# Reading the interface of a minibinder for a DUF2147 protein

The surface covered by this binder was part strand and part loop. The strands presented a mixture of charged, aromatic and aliphatic side chains, while one loop carried a run of isoleucines and leucines. It belonged to a DUF2147 domain-containing protein from Bacteroidota.

Target sequence: MKKVYLTLILLTITISNVVAQNTPSDKIVGLWMSQEKDGKIEIYKSNNKYFGKLIWGKTMYEADGVTSKKDDKNKDKNLRSRKLKDLIILTDFVYRDGVWDDGEIYDAYSGKTYSCTMKLTNGKLNIRGYIGISLLGRTAIWEKVK

Starting binder, a helical miniprotein of 94 residues: SREELLRKVRERIEELEELLERLEAKIEEEAGRDPGSPRLAYMLKLRDAILLVLEMFREKLANPGEPGSPYQEWVLYDDEENRRFVEEIRRVIA

Here is the predicted structure of the unmutated complex.
């Protein structure tokens, strides 16, 4: 009797957790791989905003394959010793009307930061970095990691 | 070609420098009229965008053999995006 109740509770909790993830703004939380298979990011929520950190990149490591490269192109010399591994590159996104907006993307290759938006289209995450108000930009497509 | 790209970059720098000067004059005028206006805020964002694009073009002229990031390469090579950017600047300073 007691072991049967425990099994039913676990099943109920599992079903409830799946149904409870109906919050549209949280659909981007998780692991994402670039369509080109050259980068992996983890998107997370903090203080009602969304952030993304670099988990893996094709060129993230030194030639030894284990030492993370540093953020040595950063315009702030005090930040140049930061490792690229786990660097927060997507910052301060706010969800509005189907768009994660008002955020920024940091490009460690150039040390430059761009305005950024994210949208989900057919289960794929479109991350658009741009200059000005969407005047000049590039969109990268990311796929959810199972 | 590389030479054709650098010629385009020089031309774009010259055009953007001229437009930036005109935009800065409009910013000063609008700041005097209404320092809290949404129009002023937009012009300041546009100025910052021009400055960033100029930085990218100048870096390319200084290091023509070095590949840029995907965002820098997009700015350098997308003629339609550059045309739309210039058109918006011209609209704002008209």
């Amino acid at each position: 009797m007691k072991k049967v109740y425990l099994t039913l509770i676990l099943l109920t909790i599992t079903i409830s957790n799946v149904v409870a993830q109906n919050t549209p703004s949280d659909k981007i939380v998780g692991l994402w791989m670039s369509q080109e298979k050259d980068g992996k990011i983890e998107i997370y929520k903090s203080n009602n905003k969304y952030f993304g950190k670099l988990i893996w990149g094709k060129t993230m490591y030194e030639a030894d394959g284990v030492t993370s490269k540093k953020d040595d192109k950063n315009k702030d010399k005090n930040l140049r010793s930061r490792k690229l591994k786990d660097l927060i590159i997507l910052t301060d996104f706010v969800y509005r009307d189907g768009v994660w907006d008002d955020g920024e993307i940091y490009d460690a290759y150039s040390g430059k930061t761009y305005s950024c938006t994210m949208k989900l289209t057919n289960g794929k995450l479109n991350i658009r970095g741009y200059i000005g108000i969407s005047l000049l930009g590039r969109t990268a497509i990311w796929e959810k990691v199972k | 070609s590389r030479e054709e790209l650098l010629r385009k970059v020089r031309e774009r720098i010259e055009e953007l420098e001229e437009l930036l000067e005109r935009l800065e004059a409009k910013i000063e005028e609008e700041a005097g009229r209404d320092p809290g206006s949404p129009r002023l805020a937009y012009m300041l964002k546009l100025r910052d965008a021009i400055l960033l694009v100029l930085e990218m073009f100048r870096e390319k002229l200084a290091n023509p053999g070095e590949p840029g990031s995907p965002y820098q390469e997009w700015v350098l090579y997308d003629d339609e995006e550059n045309r739309r950017f210039v058109e918006e600047i011209r609209r704002v300073i008209a």

Each mutant was built on and compared with the template, meaning the best design up to that point. Every structure, and every gain, loss or tie, was a computational estimate rather than a measurement.

## 1. Gly68Ser

With Gly68Ser engineered into the binder, the target was predicted to find it an essentially unchanged partner. This binder loop position only grazed target Tyr109, whether it held glycine or serine, so the added hydroxyl apparently had little to offer. The starting design remained the template.

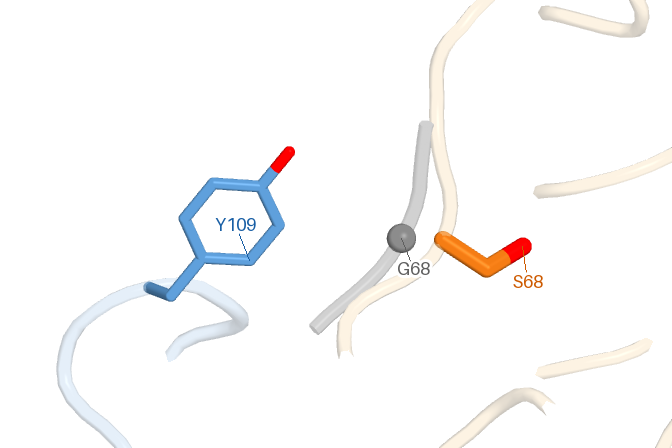
Gly68Ser, with the old residue in gray, the new one in orange and target Tyr109 in blue. The close-ups each come from a single predicted structure, whose polar contacts are dashed; the description keeps to bonds found in a majority of the models.

## 2. Glu81Ile

With Glu81Ile, affinity for the target was expected to increase. The glutamate in binder helix 4 had rested against target Leu136, whereas isoleucine reached both Leu135 and Leu136. A nonpolar side chain probably suited these leucines better than a carboxylate did. Binder Tyr71 also gained hydrogen bonds to the target backbone at Ile131 and Leu136. This mutant became the template.

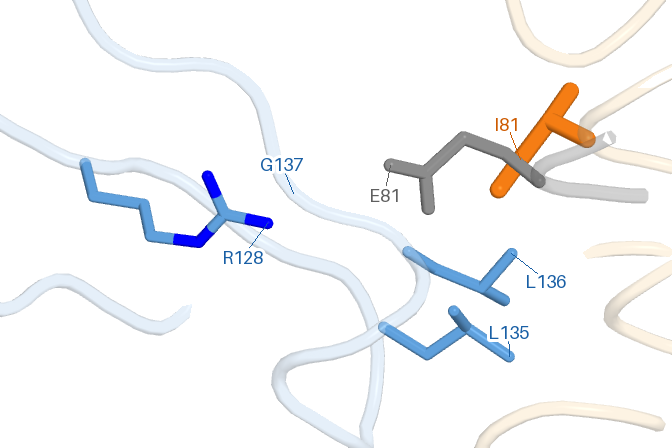
Glu81Ile beside target Arg128, Leu135, Leu136 and Gly137.

## 3. Met56Ile, Gly68Ser and Trp74Pro

Together, Met56Ile, Gly68Ser and Trp74Pro made predicted binding much stronger. Position 56 in helix 2 kept its contact with target Ile131, and position 68 stayed peripheral. In helix 3, tryptophan had lain against target Leu136, Gly137 and Arg138, while proline only brushed the last two.

Binder Tyr71 gave up its backbone hydrogen bonds and settled against target Ile105 and Asp107, and binder Ala49 met target Gly132. Removing the bulky indole may have let the binder seat differently, but no single substitution could be credited. All three were carried forward.

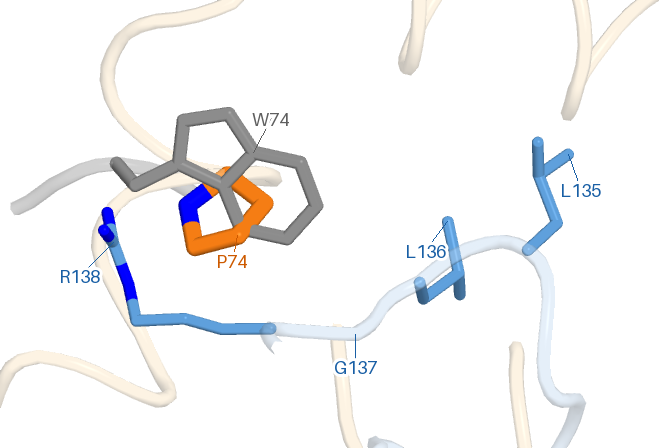
Trp74Pro beside target Leu135, Leu136, Gly137 and Arg138.

## 4. Ala49Glu

Ala49Glu gave the target a far looser partner in the model. Alanine in helix 2 had fitted against target Gly132 and Ile133; glutamate kept only Gly132. Binder Lys45 and Ile56 also lost their contacts with target Ile133 and Ile131, respectively. A longer, charged side chain probably disturbed the close approach of helix to loop, and the template was kept.

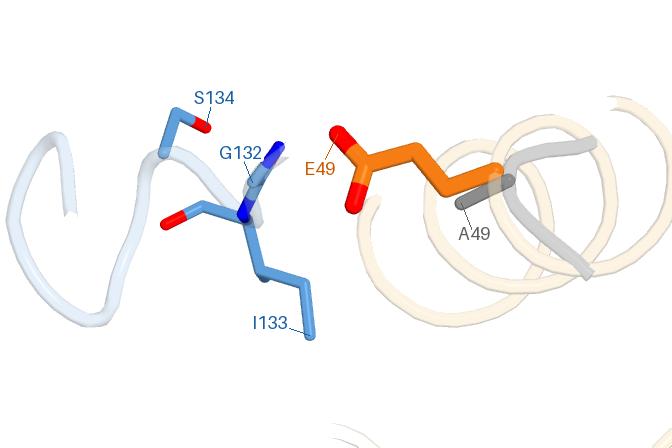
Ala49Glu near target Gly132, Ile133 and Ser134, with the old binder overlaid on the new pose.

## 5. Ser68Met

After Ser68Met, computed affinity stayed about where it was. Serine had scarcely reached target Tyr109, and methionine found no lasting partner, consistent with a position at the edge of the interface. Neighbouring Ser69 lost its hydrogen bond to target Asp107 at no evident cost. The template retained Ser68.

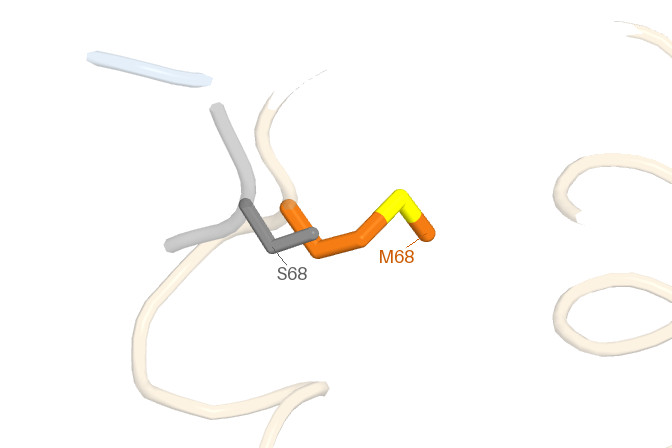
Ser68Met, with no target residue near enough to be drawn.

## 6. Ala49Thr, Glu59Leu and Val75Trp

The combination of Ala49Thr, Glu59Leu and Val75Trp made modelled binding weaker. Threonine stayed on target Gly132 and hydrogen-bonded to the Ile133 backbone. Leucine in helix 2 removed a salt bridge to target Lys112. Tryptophan in helix 3 kept valine's contacts with target Ile131 and Leu136 and added Gly137 and Arg138. Added contacts thus did not guarantee improvement, although the loss could not be assigned to one substitution. None was retained.

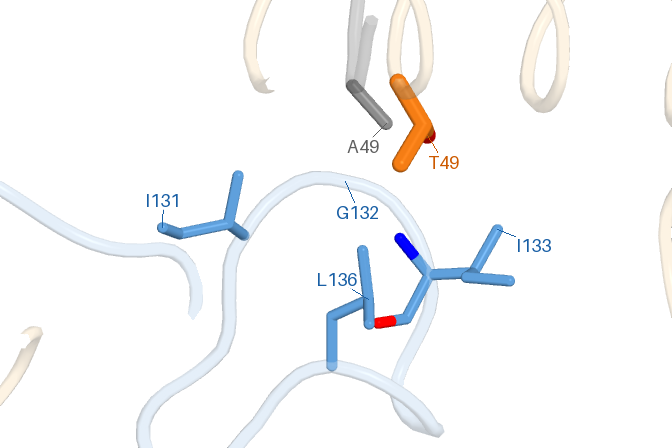
Ala49Thr beside target Ile131, Gly132, Ile133 and Leu136.

## 7. Leu52Ile, Ser69Lys and Gln72Ala

Carrying Leu52Ile, Ser69Lys and Gln72Ala, the binder was predicted to be a much looser partner. Position 52 in helix 2 still touched target Ile131, and Ala72 in helix 3 rested on target Tyr114 and Ile131, which glutamine had only skimmed. In the loop, Lys69 traded serine's hydrogen bonds to target Asp107 and Tyr114 for a contact with Ser110. That trade may have contributed, as may the separation of binder Ile56 from target Ile131, but the effects were not isolated. The template stood.

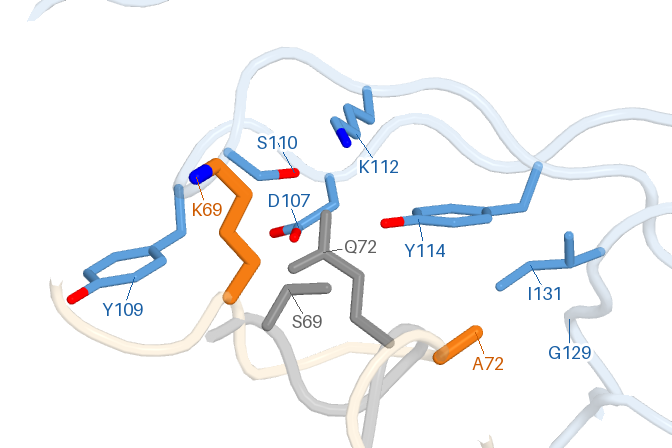
Ser69Lys and Gln72Ala among target residues including Asp107, Ser110, Tyr114 and Ile131.

## 8. Tyr71Glu

With Tyr71Glu, affinity was expected to fall sharply. The tyrosine in helix 3 had covered Ile105, Asp107, Tyr114 and Gly129 on the target strands. Glutamate held none of them, and binder Ser69 lost its hydrogen bond to Asp107. Losing the broad ring was the likely cause, perhaps compounded by repulsion between carboxylates. Tyrosine stayed in the template.

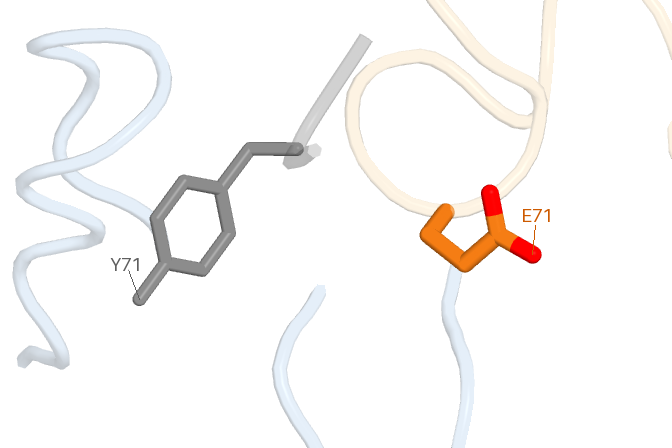
Tyr71Glu, with the old binder overlaid on the new pose and no target residue close enough to draw.

## 9. Ala49Arg

Ala49Arg made predicted binding much weaker. The mutant could not be placed reliably on the target, so there were no new contacts to interpret. Arginine was plausibly too large for alanine's place beside target Gly132 and Ile133. Since both charges had now fared badly there, size seemed the simpler explanation. The template was unchanged.

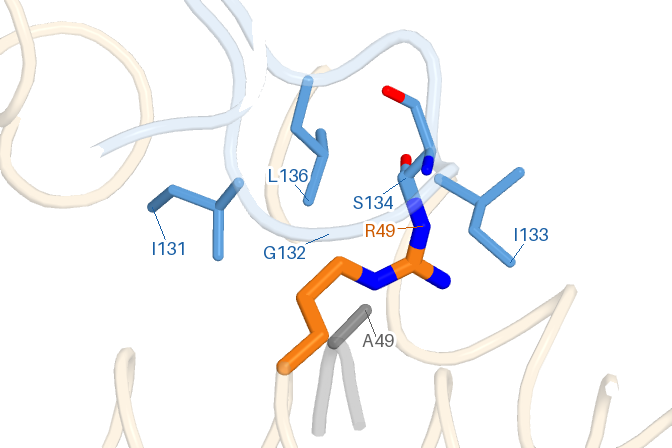
Ala49Arg with target Ile131, Gly132, Ile133, Ser134 and Leu136.

## 10. Ala49Tyr

Once Ala49Tyr was introduced, the target was expected to find the binder a far looser partner. Tyrosine touched target Ile131 and Gly132 and hydrogen-bonded to Ser115, but lost alanine's contact with Ile133. Binder Lys45, Ile56 and Val75 all lost contacts with the same hydrophobic loop, suggesting that the ring made room for itself at their expense. Alanine was kept.

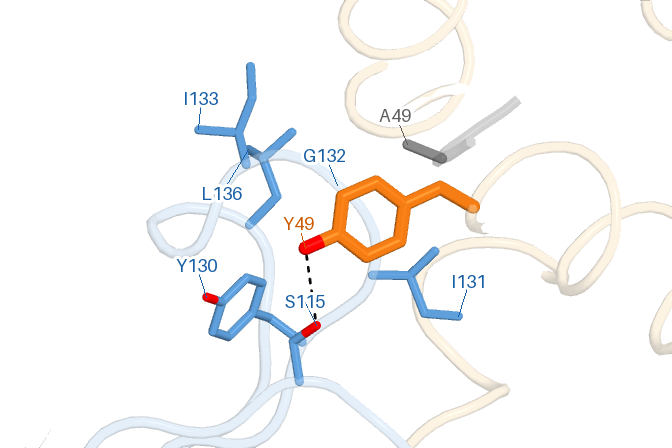
Ala49Tyr among target residues including Ser115, Ile131, Gly132 and Ile133.

## 11. Tyr71Pro

In the case of Tyr71Pro, computed affinity decreased. Proline still met target Tyr114 but no longer reached Ile105, Asp107 or Gly129. Its compact nonpolar ring apparently replaced only part of the aromatic surface, which would fit a milder loss than glutamate had caused. The mutant was set aside.

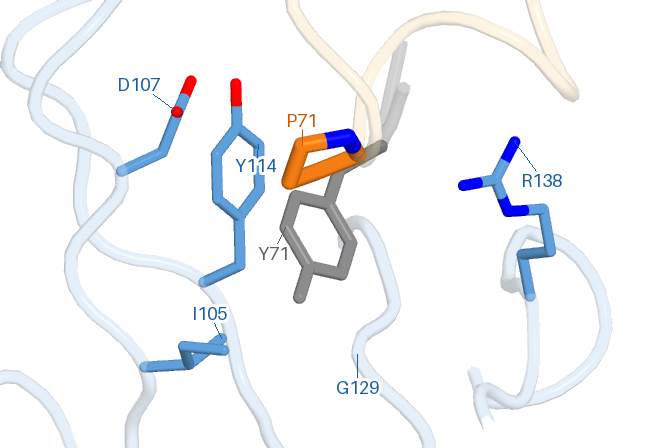
Tyr71Pro with target Ile105, Asp107, Tyr114, Gly129 and Arg138.

## 12. Ser69Gly, Tyr71Trp and Ile81Glu

Ser69Gly, Tyr71Trp and Ile81Glu jointly weakened predicted binding. Glycine could not make serine's hydrogen bonds to target Asp107 and Tyr114. Tryptophan preserved tyrosine's contacts and added target Arg138. Glutamate lay against target Leu136 and bonded to its backbone, where isoleucine had made only light contact in this template. Even so, it reversed an earlier favorable substitution. That reversal and the missing hydroxyl were plausible costs, while tryptophan's own effect remained unknown. The template was retained.

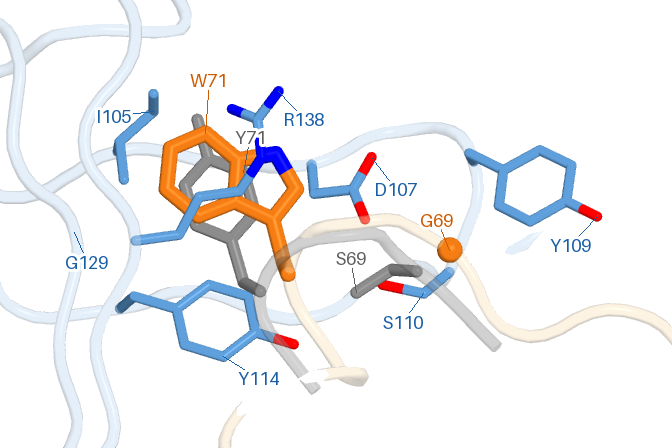
Tyr71Trp and Ser69Gly among target residues including Ile105, Asp107, Tyr114 and Arg138.

## 13. Glu59Arg

Engineering in Glu59Arg left the binder much the same partner in the model. The salt bridge from helix 2 to target Lys112 disappeared, and arginine formed nothing stable in its place. The ion pair was probably worth little, as is common when water competes for both charges. Glu59 remained in the template.

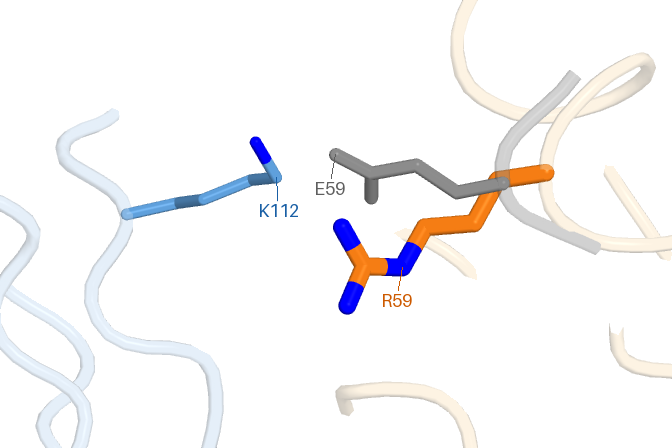
Glu59Arg beside target Lys112.

## 14. Pro74Tyr

Following Pro74Tyr, affinity was predicted to decrease. Proline had hardly engaged the target, whereas tyrosine lay along Leu136, Gly137 and Arg138 and hydrogen-bonded to the Leu136 backbone. Elsewhere, binder Lys45, Ile56 and Val75 lost contacts, while Tyr42, Leu52 and Glu55 gained some. A large ring here seemed to shift the binder into a less favorable fit, consistent with the third mutant. Proline was kept.

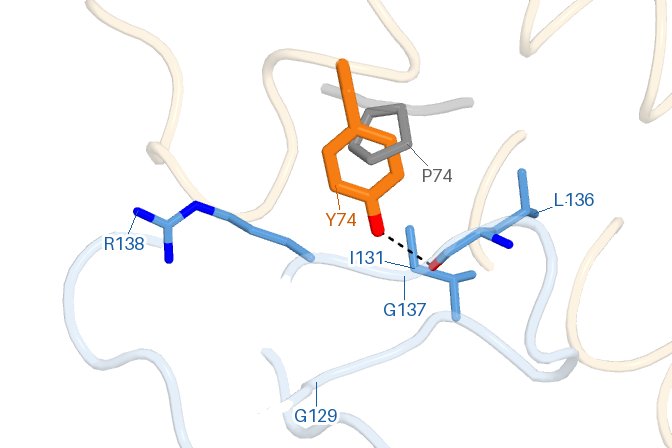
Pro74Tyr with target Gly129, Ile131, Leu136, Gly137 and Arg138.

## 15. Glu55Ile

Glu55Ile made modelled binding stronger. The glutamate in helix 2 had formed salt bridges with target Lys75 and Lys112, yet isoleucine had no persistent target contact. The contacts therefore did not explain the gain. This mutant became the template.

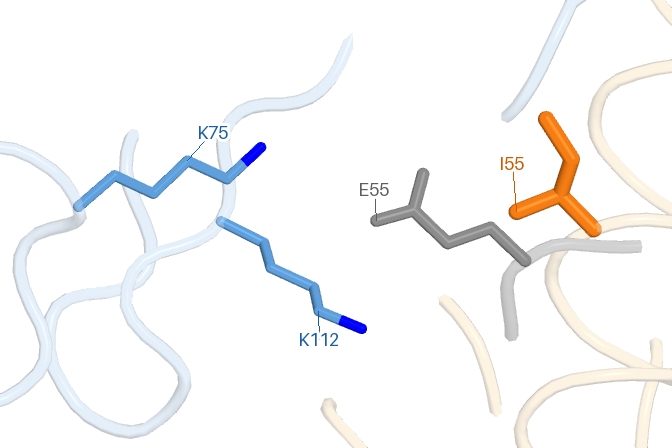
Glu55Ile with target Lys75 and Lys112.

## 16. Leu46Ala, Ile56Ser and Ile81Trp

With Leu46Ala, Ile56Ser and Ile81Trp built in, the binder was computed to be a far looser partner. Previously, Leu46 in helix 2 had grazed target Ile133, Ile56 had rested on Ile131, and Ile81 on Leu136. No trustworthy arrangement emerged for the mutant complex. Less nonpolar surface on helix 2 or excess bulk on helix 4 could have been responsible, and none of the substitutions was kept.

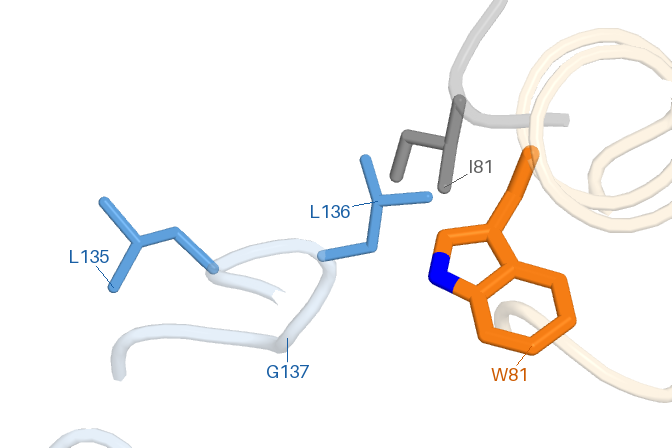
Ile81Trp with target Leu135, Leu136 and Gly137.

## The resulting design and its lessons

The best design overall was mutant 15, which carried Glu55Ile, Met56Ile, Gly68Ser, Trp74Pro and Glu81Ile. It ranked far above the start, and its interface was predicted with confidence.

Final sequence: SREELLRKVRERIEELEELLERLEAKIEEEAGRDPGSPRLAYMLKLRDAILLVLIIFREKLANPGEPSSPYQEPVLYDDEINRRFVEEIRRVIA

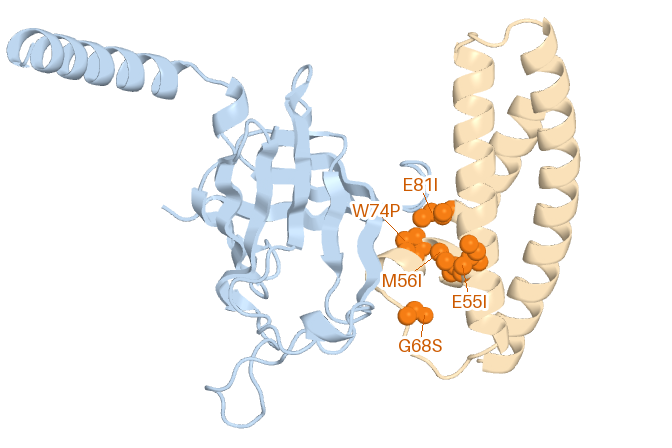
The final complex, with the target in pale blue, the binder in pale orange and side chains that differ from the start as orange spheres.

Over the target strands, the predictions favored an aromatic ring at binder position 71, where tyrosine covered Ile105, Asp107, Tyr114, Gly129 and Arg138. Binder Ser69 hydrogen-bonded to target Asp107 and Tyr114, and binder Glu73 paired with target Arg138, although neither was tested alone.

Along the target's hydrophobic loop, they favored a small residue, alanine, at binder position 49 and isoleucine over glutamate at 81. Binder Leu52 and Ile56 covered target Ile131, while binder Val75 and Phe85 added nonpolar contact at target Leu136. Proline was preferred to tyrosine at binder position 74, and isoleucine to glutamate at 55, whereas 59 and 68 tolerated the substitutions tried.

The predictions argued against bulk at 49 or 74, against removing the aromatic ring at 71, and against adding a local contact at the expense of the surrounding nonpolar fit.